# Changing a minibinder against a cyanobacterial DUF4864 protein, residue by residue

The target is a DUF4864 domain-containing protein from Cyanophyceae.

Target sequence: MSNEITNTDKEAIRRIIIAQIEAFKADDGIQAFLYAAPTIRQQFKSVGNFMRMVRGSYQAVYRPRSVLFGELNEMQGMPAQTVYLMAQTGEIVKAVYLMQQQPSKDWRIAGCFLMPMEEI

Starting binder sequence: FKEEMERLAKLAPPETQKELEELYREVEEKVRALSSERLKEGLYESARTVFSRAAESIQSKDPEEREVGYAASEFIATQAKYYIAYLKMLLQ

The predicted pose of the binder on its target:
């Protein structure tokens, strides 16, 4: 029960996150928005609104200089994937991606919160 | 931190306003319980920035930017719920 996250799931989760970052790099808002879970799509309603929010408040996700995957934890039944992102400023931030599995078994990003890097 | 949250709550739609106020109190309680003062400071600063950005967007003269601000306020409430779950995990 507590170990239901398989290696196949881990790879799928990583692939979705990488795919969204690549979509941001290409300014492919349609694809970037499709990787977001339905709740996020409903909140923003349009690709344009979503992309403006990401550009304005999530710059390290929008244009990371480097991406390093960290631990995968479970939070309330959702995989929580830690990713270390280097912002264009050179600052490293810790991002926690909340992943939601769809009925199709595909994964989508249900949330992402940024934290300062804890150096200790 | 309180000032930025109160500003956003006053500007957010009524249903989001009450949710933000409840989540703010819980986030503050959980962050205060953390043992690292440096981590607390960083988390407060991150939250302040996000709240301020959303409030600025809601007050924009550009109707498209205002729409982004309202969506962001709702998104912030959702992220706060996940953030609280994460803080609970750290406190265990």
């Amino acid at each position: 029960m507590s170990n239901e996250i398989t290696n196949t799931d881990k790879e799928a989760i990583r692939r979705i996150i990488i795919a969204q970052i690549e979509a941001f790099k290409a300014d492919d808002g349609i694809q970037a928005f499709l990787y977001a879970a339905p709740t996020i799509r409903q909140q923003f309603k349009s690709v344009g609104n979503f992309m403006r929010m990401v550009r304005g408040s999530y710059q390290a996700v929008y244009r990371p200089r480097s991406v390093l995957f960290g631990e995968l934890n479970e939070m309330q039944g959702m995989p929580a994937q830690t990713v270390y992102l280097m912002a264009q400023t050179g600052e490293i931030v810790k991002a926690v991606y909340l992943m939601q599995q769809q009925p199709s078994k595909d994964w989508r990003i249900a949330g992402c919160f940024l934290m300062p890097m804890e150096e200790i | 931190f309180k000032e930025e949250m109160e500003r956003l709550a006053k500007l957010a739609p009524p249903e989001t306003q009450k949710e933000l106020e409840e989540l703010y109190r819980e986030v503050e309680e959980k962050v205060r319980a953390l043992s690292s003062e440096r981590l607390k400071e960083g988390l407060y600063e991150s939250a302040r920035t996000v709240f301020s950005r959303a409030a600025e967007s809601i007050q924009s003269k550009d109707p498209e930017e205002r729409e982004v601000g309202y969506a962001a306020s709702e998104f912030i409430a959702t992220q706060a719920k996940y953030y609280i779950a994460y803080l609970k995990m750290l406190l265990q």

Every structure and outcome here is computed, so each verdict reflects a modelled interface and not a laboratory measurement.

## 1. p.Leu39Ile

Leu39, in the binder's third helix, rests against target Glu118. Isoleucine is predicted to leave binding about the same, so the starting binder remains the parent sequence. Ile39 only grazes target Pro116 and Glu119, which suggests that rearranging a side chain of the same size offers little here.

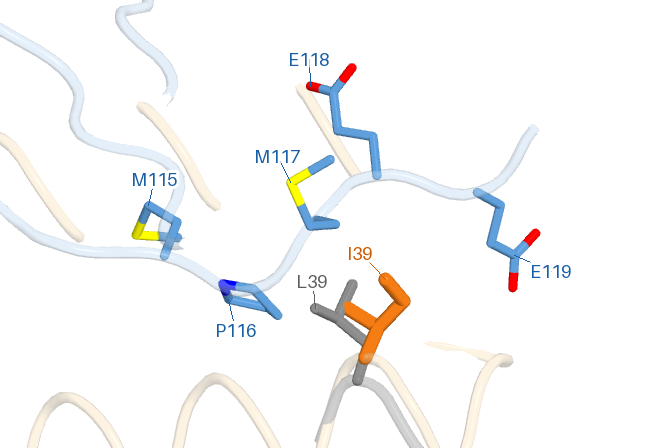
The p.Leu39Ile site, with the old side chain in gray, the new one in orange and target residues Met115 to Glu119 in blue. Dashes in these pictures mark polar contacts in a single prediction; the discussion ignores those that don't recur across predictions.

## 2. p.Ala71Glu

Ala71, in the binder's fourth helix, touches target Phe44. Predicted binding holds steady with glutamate, and the change is not kept. Glu71 still meets Phe44, hydrogen-bonds to target Asn49 and the backbone of target Lys45, and is joined by a salt bridge from binder Glu67 to Lys45. These polar contacts may only repay the cost of displacing water.

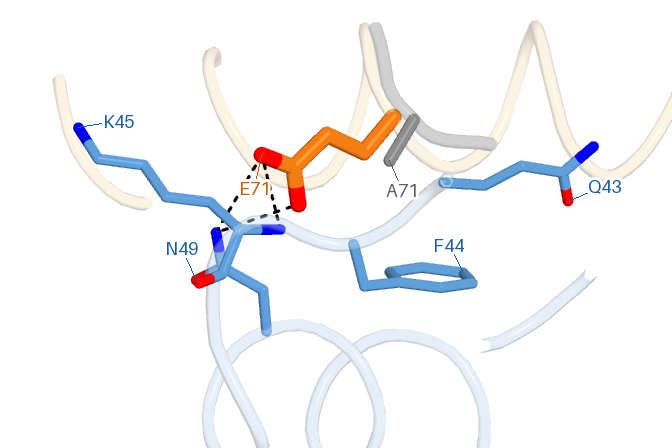
The p.Ala71Glu change beside target Gln43, Phe44, Lys45 and Asn49.

## 3. p.Ala71Ile

The same alanine, next to target Phe44, now becomes isoleucine. This mutant is predicted to diminish binding and is set aside. Ile71 touches target Gln43, Phe44 and Asn49, while Gln43 trades its contact with binder Glu74 for one with binder Phe75. A rigid, branched side chain may disturb how the helix sits.

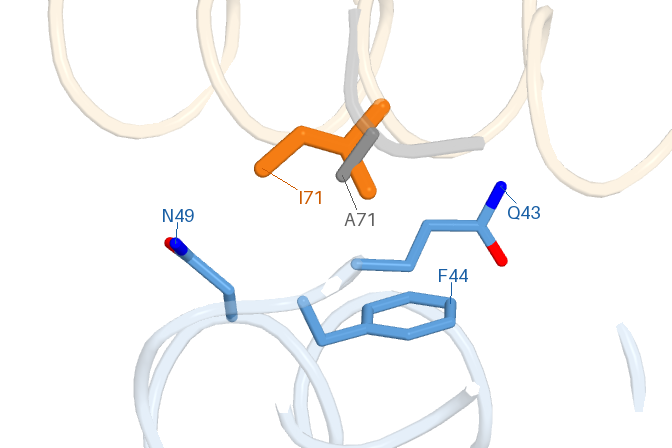
The p.Ala71Ile change with target Gln43, Phe44 and Asn49.

## 4. p.Tyr82Phe

In the fourth helix, binder Tyr82 lies against target Met78, Leu98, Gly111 and Phe113. Removing its hydroxyl makes little difference to predicted binding, and the parent sequence stands. Phe82 retains all of these neighbours except Gly111, so the ring probably does most of the work on this hydrophobic patch.

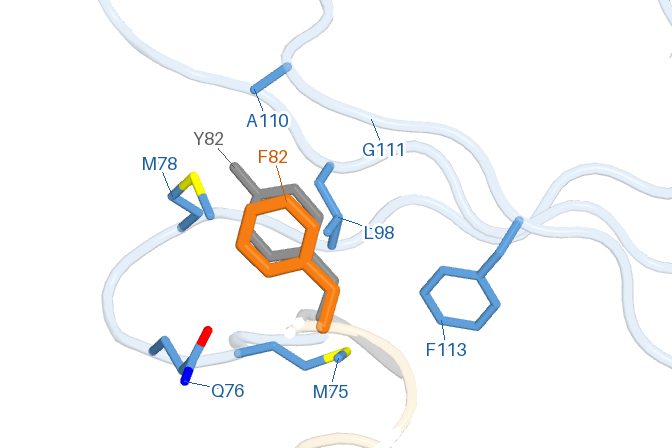
The p.Tyr82Phe change among target residues including Met78, Leu98, Gly111 and Phe113.

## 5. p.Ala71Leu

Leucine replaces binder Ala71, whose methyl group meets target Phe44. The change is predicted to diminish binding, so alanine stays. The mutant cannot be placed reliably on the target, leaving no contacts to interpret, but the result fits the idea that branched hydrophobic bulk suits this site poorly.

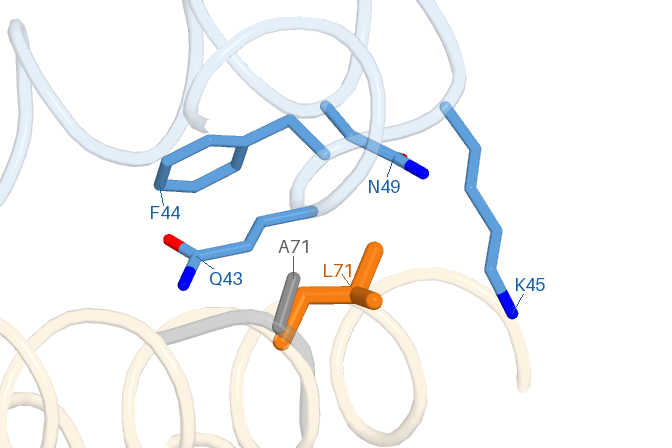
The p.Ala71Leu change near target Gln43, Phe44, Lys45 and Asn49.

## 6. p.Ala85Tyr

Binder Ala85, late in the fourth helix, contacts Gln76 in a target loop. With tyrosine, modelled binding is essentially unchanged, and the parent sequence is retained. The ring finds no partner beyond Gln76, so much of its added surface probably goes unused.

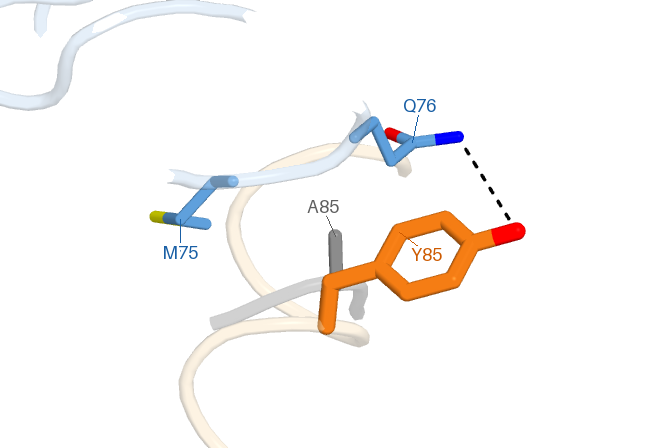
The p.Ala85Tyr change beside target Met75 and Gln76.

## 7. p.Ser46Thr

Ser46, in the binder's third helix, just brushes target Leu114. Threonine has no clear effect on predicted binding and is not adopted. It makes fuller contact with Leu114, but one extra methyl group apparently buries too little surface to matter.

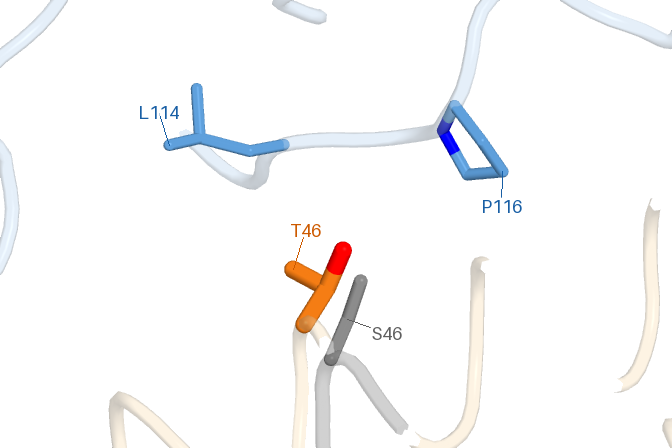
The p.Ser46Thr change with target Leu114 and Pro116.

## 8. p.Glu67Gln

Binder Glu67 sits early in the fourth helix, against target Asn49. Swapping its charge for a neutral amide leaves predicted binding level, and glutamate remains. Gln67 has no stable partner on the target, which suggests that the original contact contributes little.

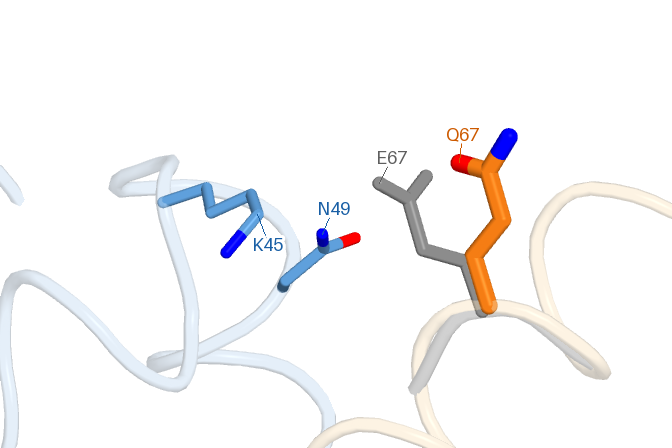
The p.Glu67Gln change near target Lys45 and Asn49.

## 9. p.Tyr83Lys

Tyr83, in the binder's fourth helix, leans on Phe113 in a target strand. Lysine is predicted to boost binding, and this mutant becomes the parent sequence.

Lys83 keeps the Phe113 contact, reaches target Met115 and hydrogen-bonds to the backbone of target Leu114. Lysine plausibly suits the strand because its carbon chain can lie along hydrophobic side chains while its amino group finds a backbone carbonyl. Elsewhere, binder Ser46, Val50 and Tyr82 gain contacts with target Leu114, Tyr58 and Met75, respectively. Tyr82 lets go of target Gly111, and binder Tyr86 loses a hydrogen bond to target Lys94.

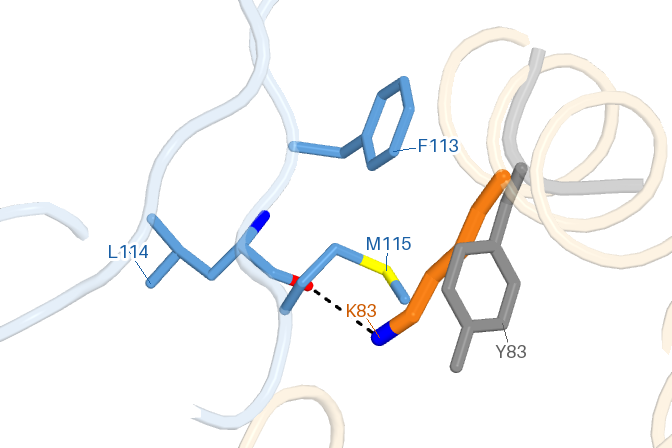
The p.Tyr83Lys change alongside target Phe113, Leu114 and Met115.

## 10. p.Glu74Tyr

Binder Glu74, midway along the fourth helix, touches target Gln43. Compared with the new parent sequence, tyrosine is predicted to diminish binding and is dropped. Tyr74 still meets only Gln43. Farther away, binder Arg38, Leu39 and Leu43 lose contacts with target Glu118, Ile120 and Met115, respectively, although binder Lys83 and Tyr86 gain polar partners. The ring may shift the binder enough to loosen its hold on the target's C-terminal stretch.

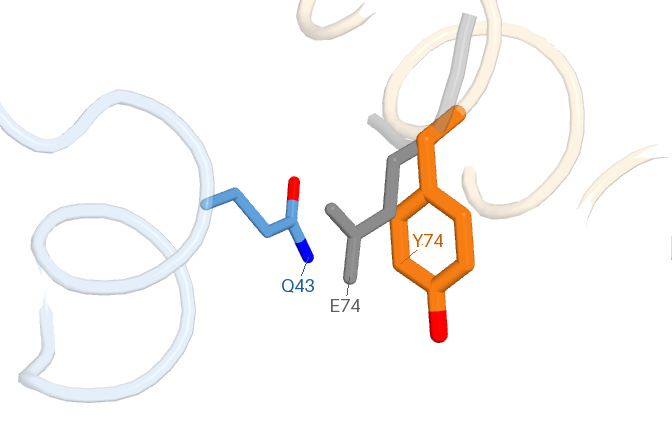
The p.Glu74Tyr change next to target Gln43.

## 11. p.Leu39Phe

In the current parent sequence, binder Leu39 contacts target Pro116 and Ile120. Phenylalanine here is predicted to boost binding, and it is carried forward with Lys83. Phe39 holds both neighbours and adds target Met115. The broad ring probably spans this hydrophobic stretch more fully than leucine or isoleucine can.

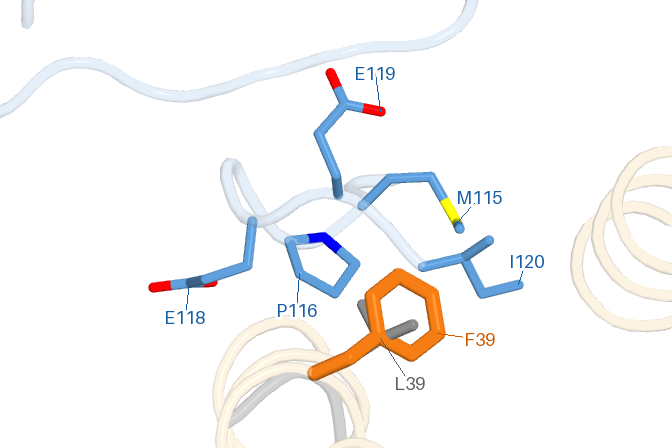
The p.Leu39Phe change with target residues including Met115, Pro116 and Ile120.

## 12. p.Glu74Tyr

Binder Glu74, still against target Gln43, is changed to tyrosine with Phe39 now present. The mutant is predicted to diminish binding sharply and is discarded. Tyr74 again touches only Gln43. Despite gains at binder Glu67 and Tyr86, binder Arg38 loses its salt bridge to target Glu118, and binder Phe39 and Leu43 part from target Pro116 and Met115, respectively. Similar losses in two backgrounds support the inference that this change unsettles the distant C-terminal contacts.

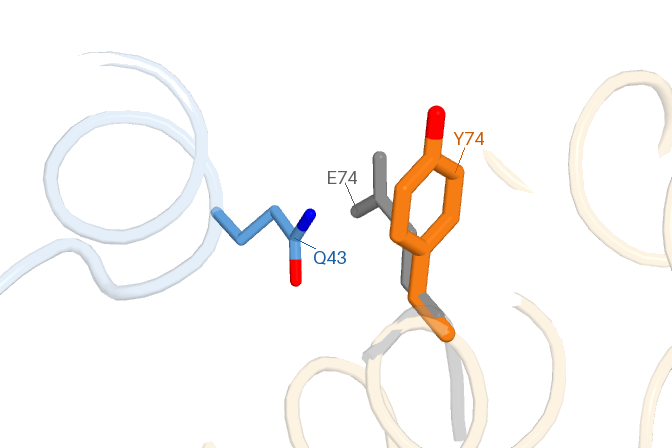
The p.Glu74Tyr change and target Gln43.

## 13. p.Ala71Ser

Serine adds a hydroxyl to binder Ala71, the neighbour of target Phe44. Binding is expected to stay much the same, so the parent sequence keeps alanine. Ser71 preserves the Phe44 contact and hydrogen-bonds to the backbone of target Gln43, while binder Glu67 moves from target Asn49 to Lys45. Since glutamate is also tolerated, the trouble with isoleucine and leucine seems to be their branched, nonpolar character more than size alone.

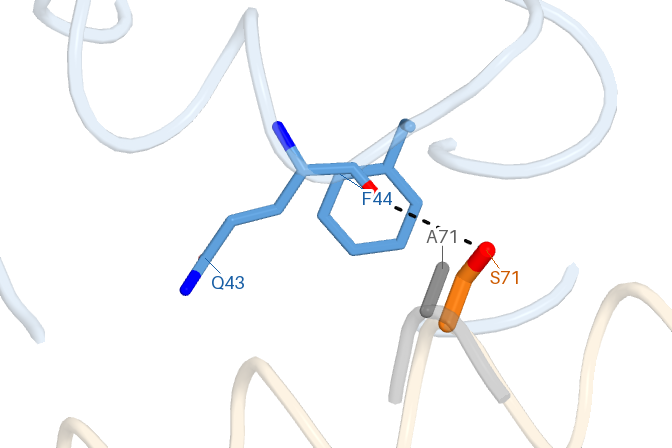
The p.Ala71Ser change beside target Gln43 and Phe44.

## 14. p.Glu41Arg

Glu41, in the binder's third helix, has no lasting contact with the target. Reversing its charge is predicted to boost binding, and Arg41 joins Phe39 and Lys83 in the parent sequence.

Arg41 has no regular target partner either. Binder Ser35, Arg53 and Ala72 gain contacts with target Ile120, Ser57 and Met53, respectively, while binder Leu43 and Ser46 lose theirs with target Met115 and Leu114. These exchanges do not clearly explain the result, though an indirect effect on charge balance or helix position is possible.

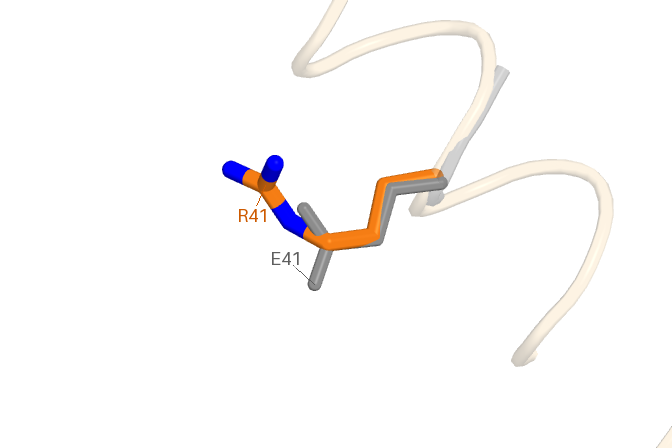
The p.Glu41Arg change, with no target residue close enough to be drawn.

## 15. p.Ile58Val

Binder Ile58 lies late in the third helix and makes no consistent target contact. Predicted binding scarcely moves with valine, and the change is not kept. Val58 also stays clear of the target, which probably explains why losing one carbon matters little.

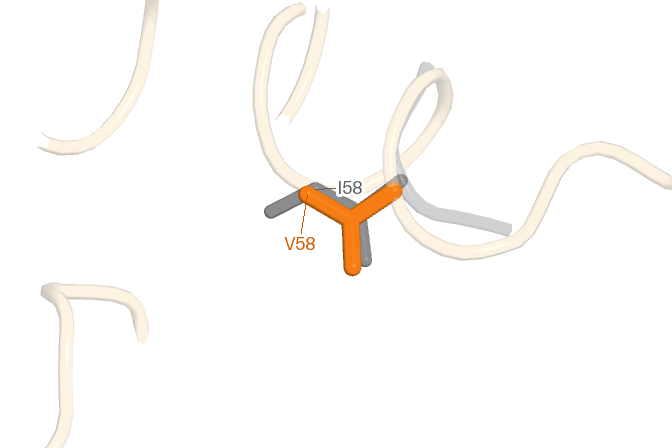
The p.Ile58Val change, with no target residue near enough to show.

## 16. p.Phe39Ala

Binder Phe39 spans target Met115, Pro116 and Ile120. Cutting it back to alanine is predicted to diminish binding greatly, so phenylalanine stays. No dependable arrangement of the complex emerges for this mutant. The likely cause is that a methyl group cannot cover the surface that the ring buries.

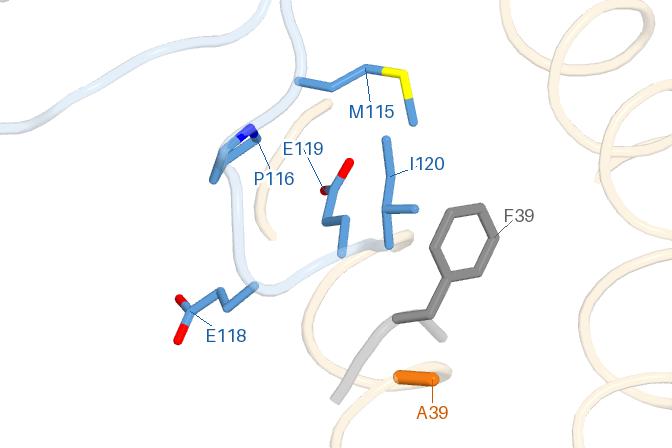
The p.Phe39Ala change with target residues including Met115, Pro116 and Ile120.

## 17. p.Met89Ser

Near the end of the fourth helix, binder Met89 rests on target Asn73. Serine is predicted to diminish binding and is not retained. Ser89 has no stable target contact, although binder Tyr86 gains a hydrogen bond to Asn73 and binder Ser46 regains target Leu114. Methionine's reach, and perhaps its greater preference for helices, may account for the difference.

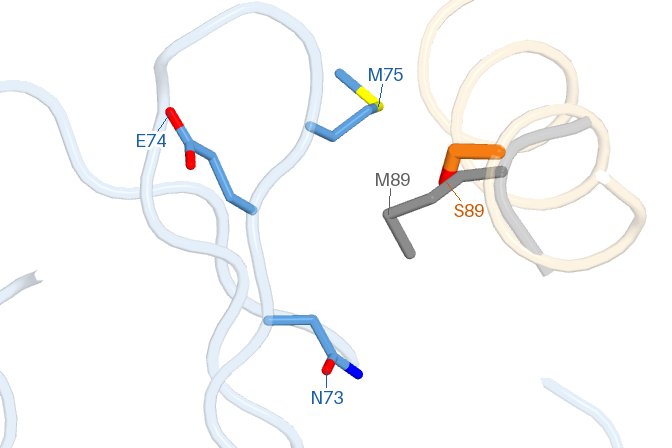
The p.Met89Ser change near target Asn73, Glu74 and Met75.

## 18. p.Ala85Ser

Binder Ala85 now sits against target Met75. Serine leaves predicted binding about where it is, and the parent sequence stands. Ser85 keeps that contact and adds a hydrogen bond to target Gln76, which may be worth little more than a bond to water.

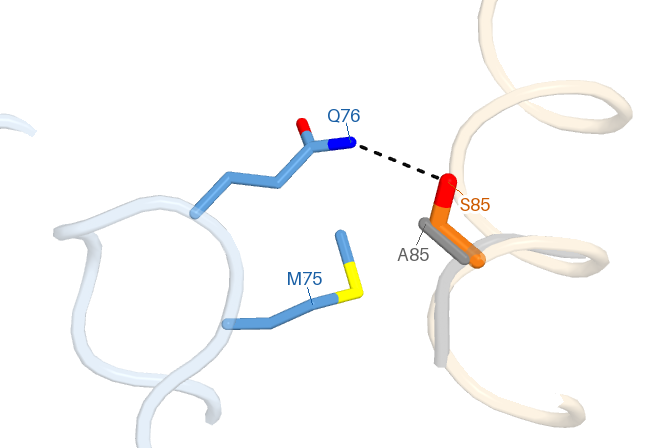
The p.Ala85Ser change beside target Met75 and Gln76.

## The resulting binder

The best design overall is p.Leu39Phe/p.Glu41Arg/p.Tyr83Lys. Together, these changes are predicted to boost binding greatly over the start, and the interface is modelled with confidence.

Final binder sequence: FKEEMERLAKLAPPETQKELEELYREVEEKVRALSSERFKRGLYESARTVFSRAAESIQSKDPEEREVGYAASEFIATQAKYKIAYLKMLLQ

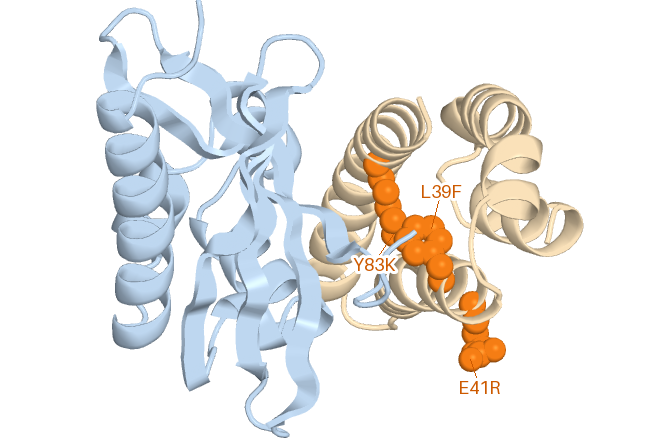
The whole final complex, with the target in pale blue, the binder in pale orange and the side chains changed by p.Leu39Phe/p.Glu41Arg/p.Tyr83Lys as orange spheres.

## What this target wants from a binder

The predictions favor a close hold on the target from Phe113 to Ile120. At binder position 39, they prefer a large aromatic side chain covering Met115, Pro116 and Ile120. At position 83, they prefer lysine, which combines nonpolar contact with a backbone hydrogen bond. They also favor methionine over serine at 89, and arginine over glutamate at 41 for reasons the contacts leave unclear.

Other aromatic residues carry much of the modelled interface. Binder Phe75 lies among target Ile40, Phe44, Met53 and Tyr58, while binder Tyr82 and Tyr86 cover the strands around target Met75 and Phe113. Binder Gln79 hydrogen-bonds to the backbone of target Cys112, and binder Asp62, Glu64 and Glu65 form salt bridges with target Arg52. Of these binder positions, only 82 is varied, with phenylalanine serving about as well, so the others' roles are inferred from structure alone.

The predictions disfavor alanine at binder position 39, isoleucine or leucine at 71, tyrosine at 74 and serine at 89. Extra hydrogen bonds from 71 or 85 are tolerated but bring no clear gain in predicted binding.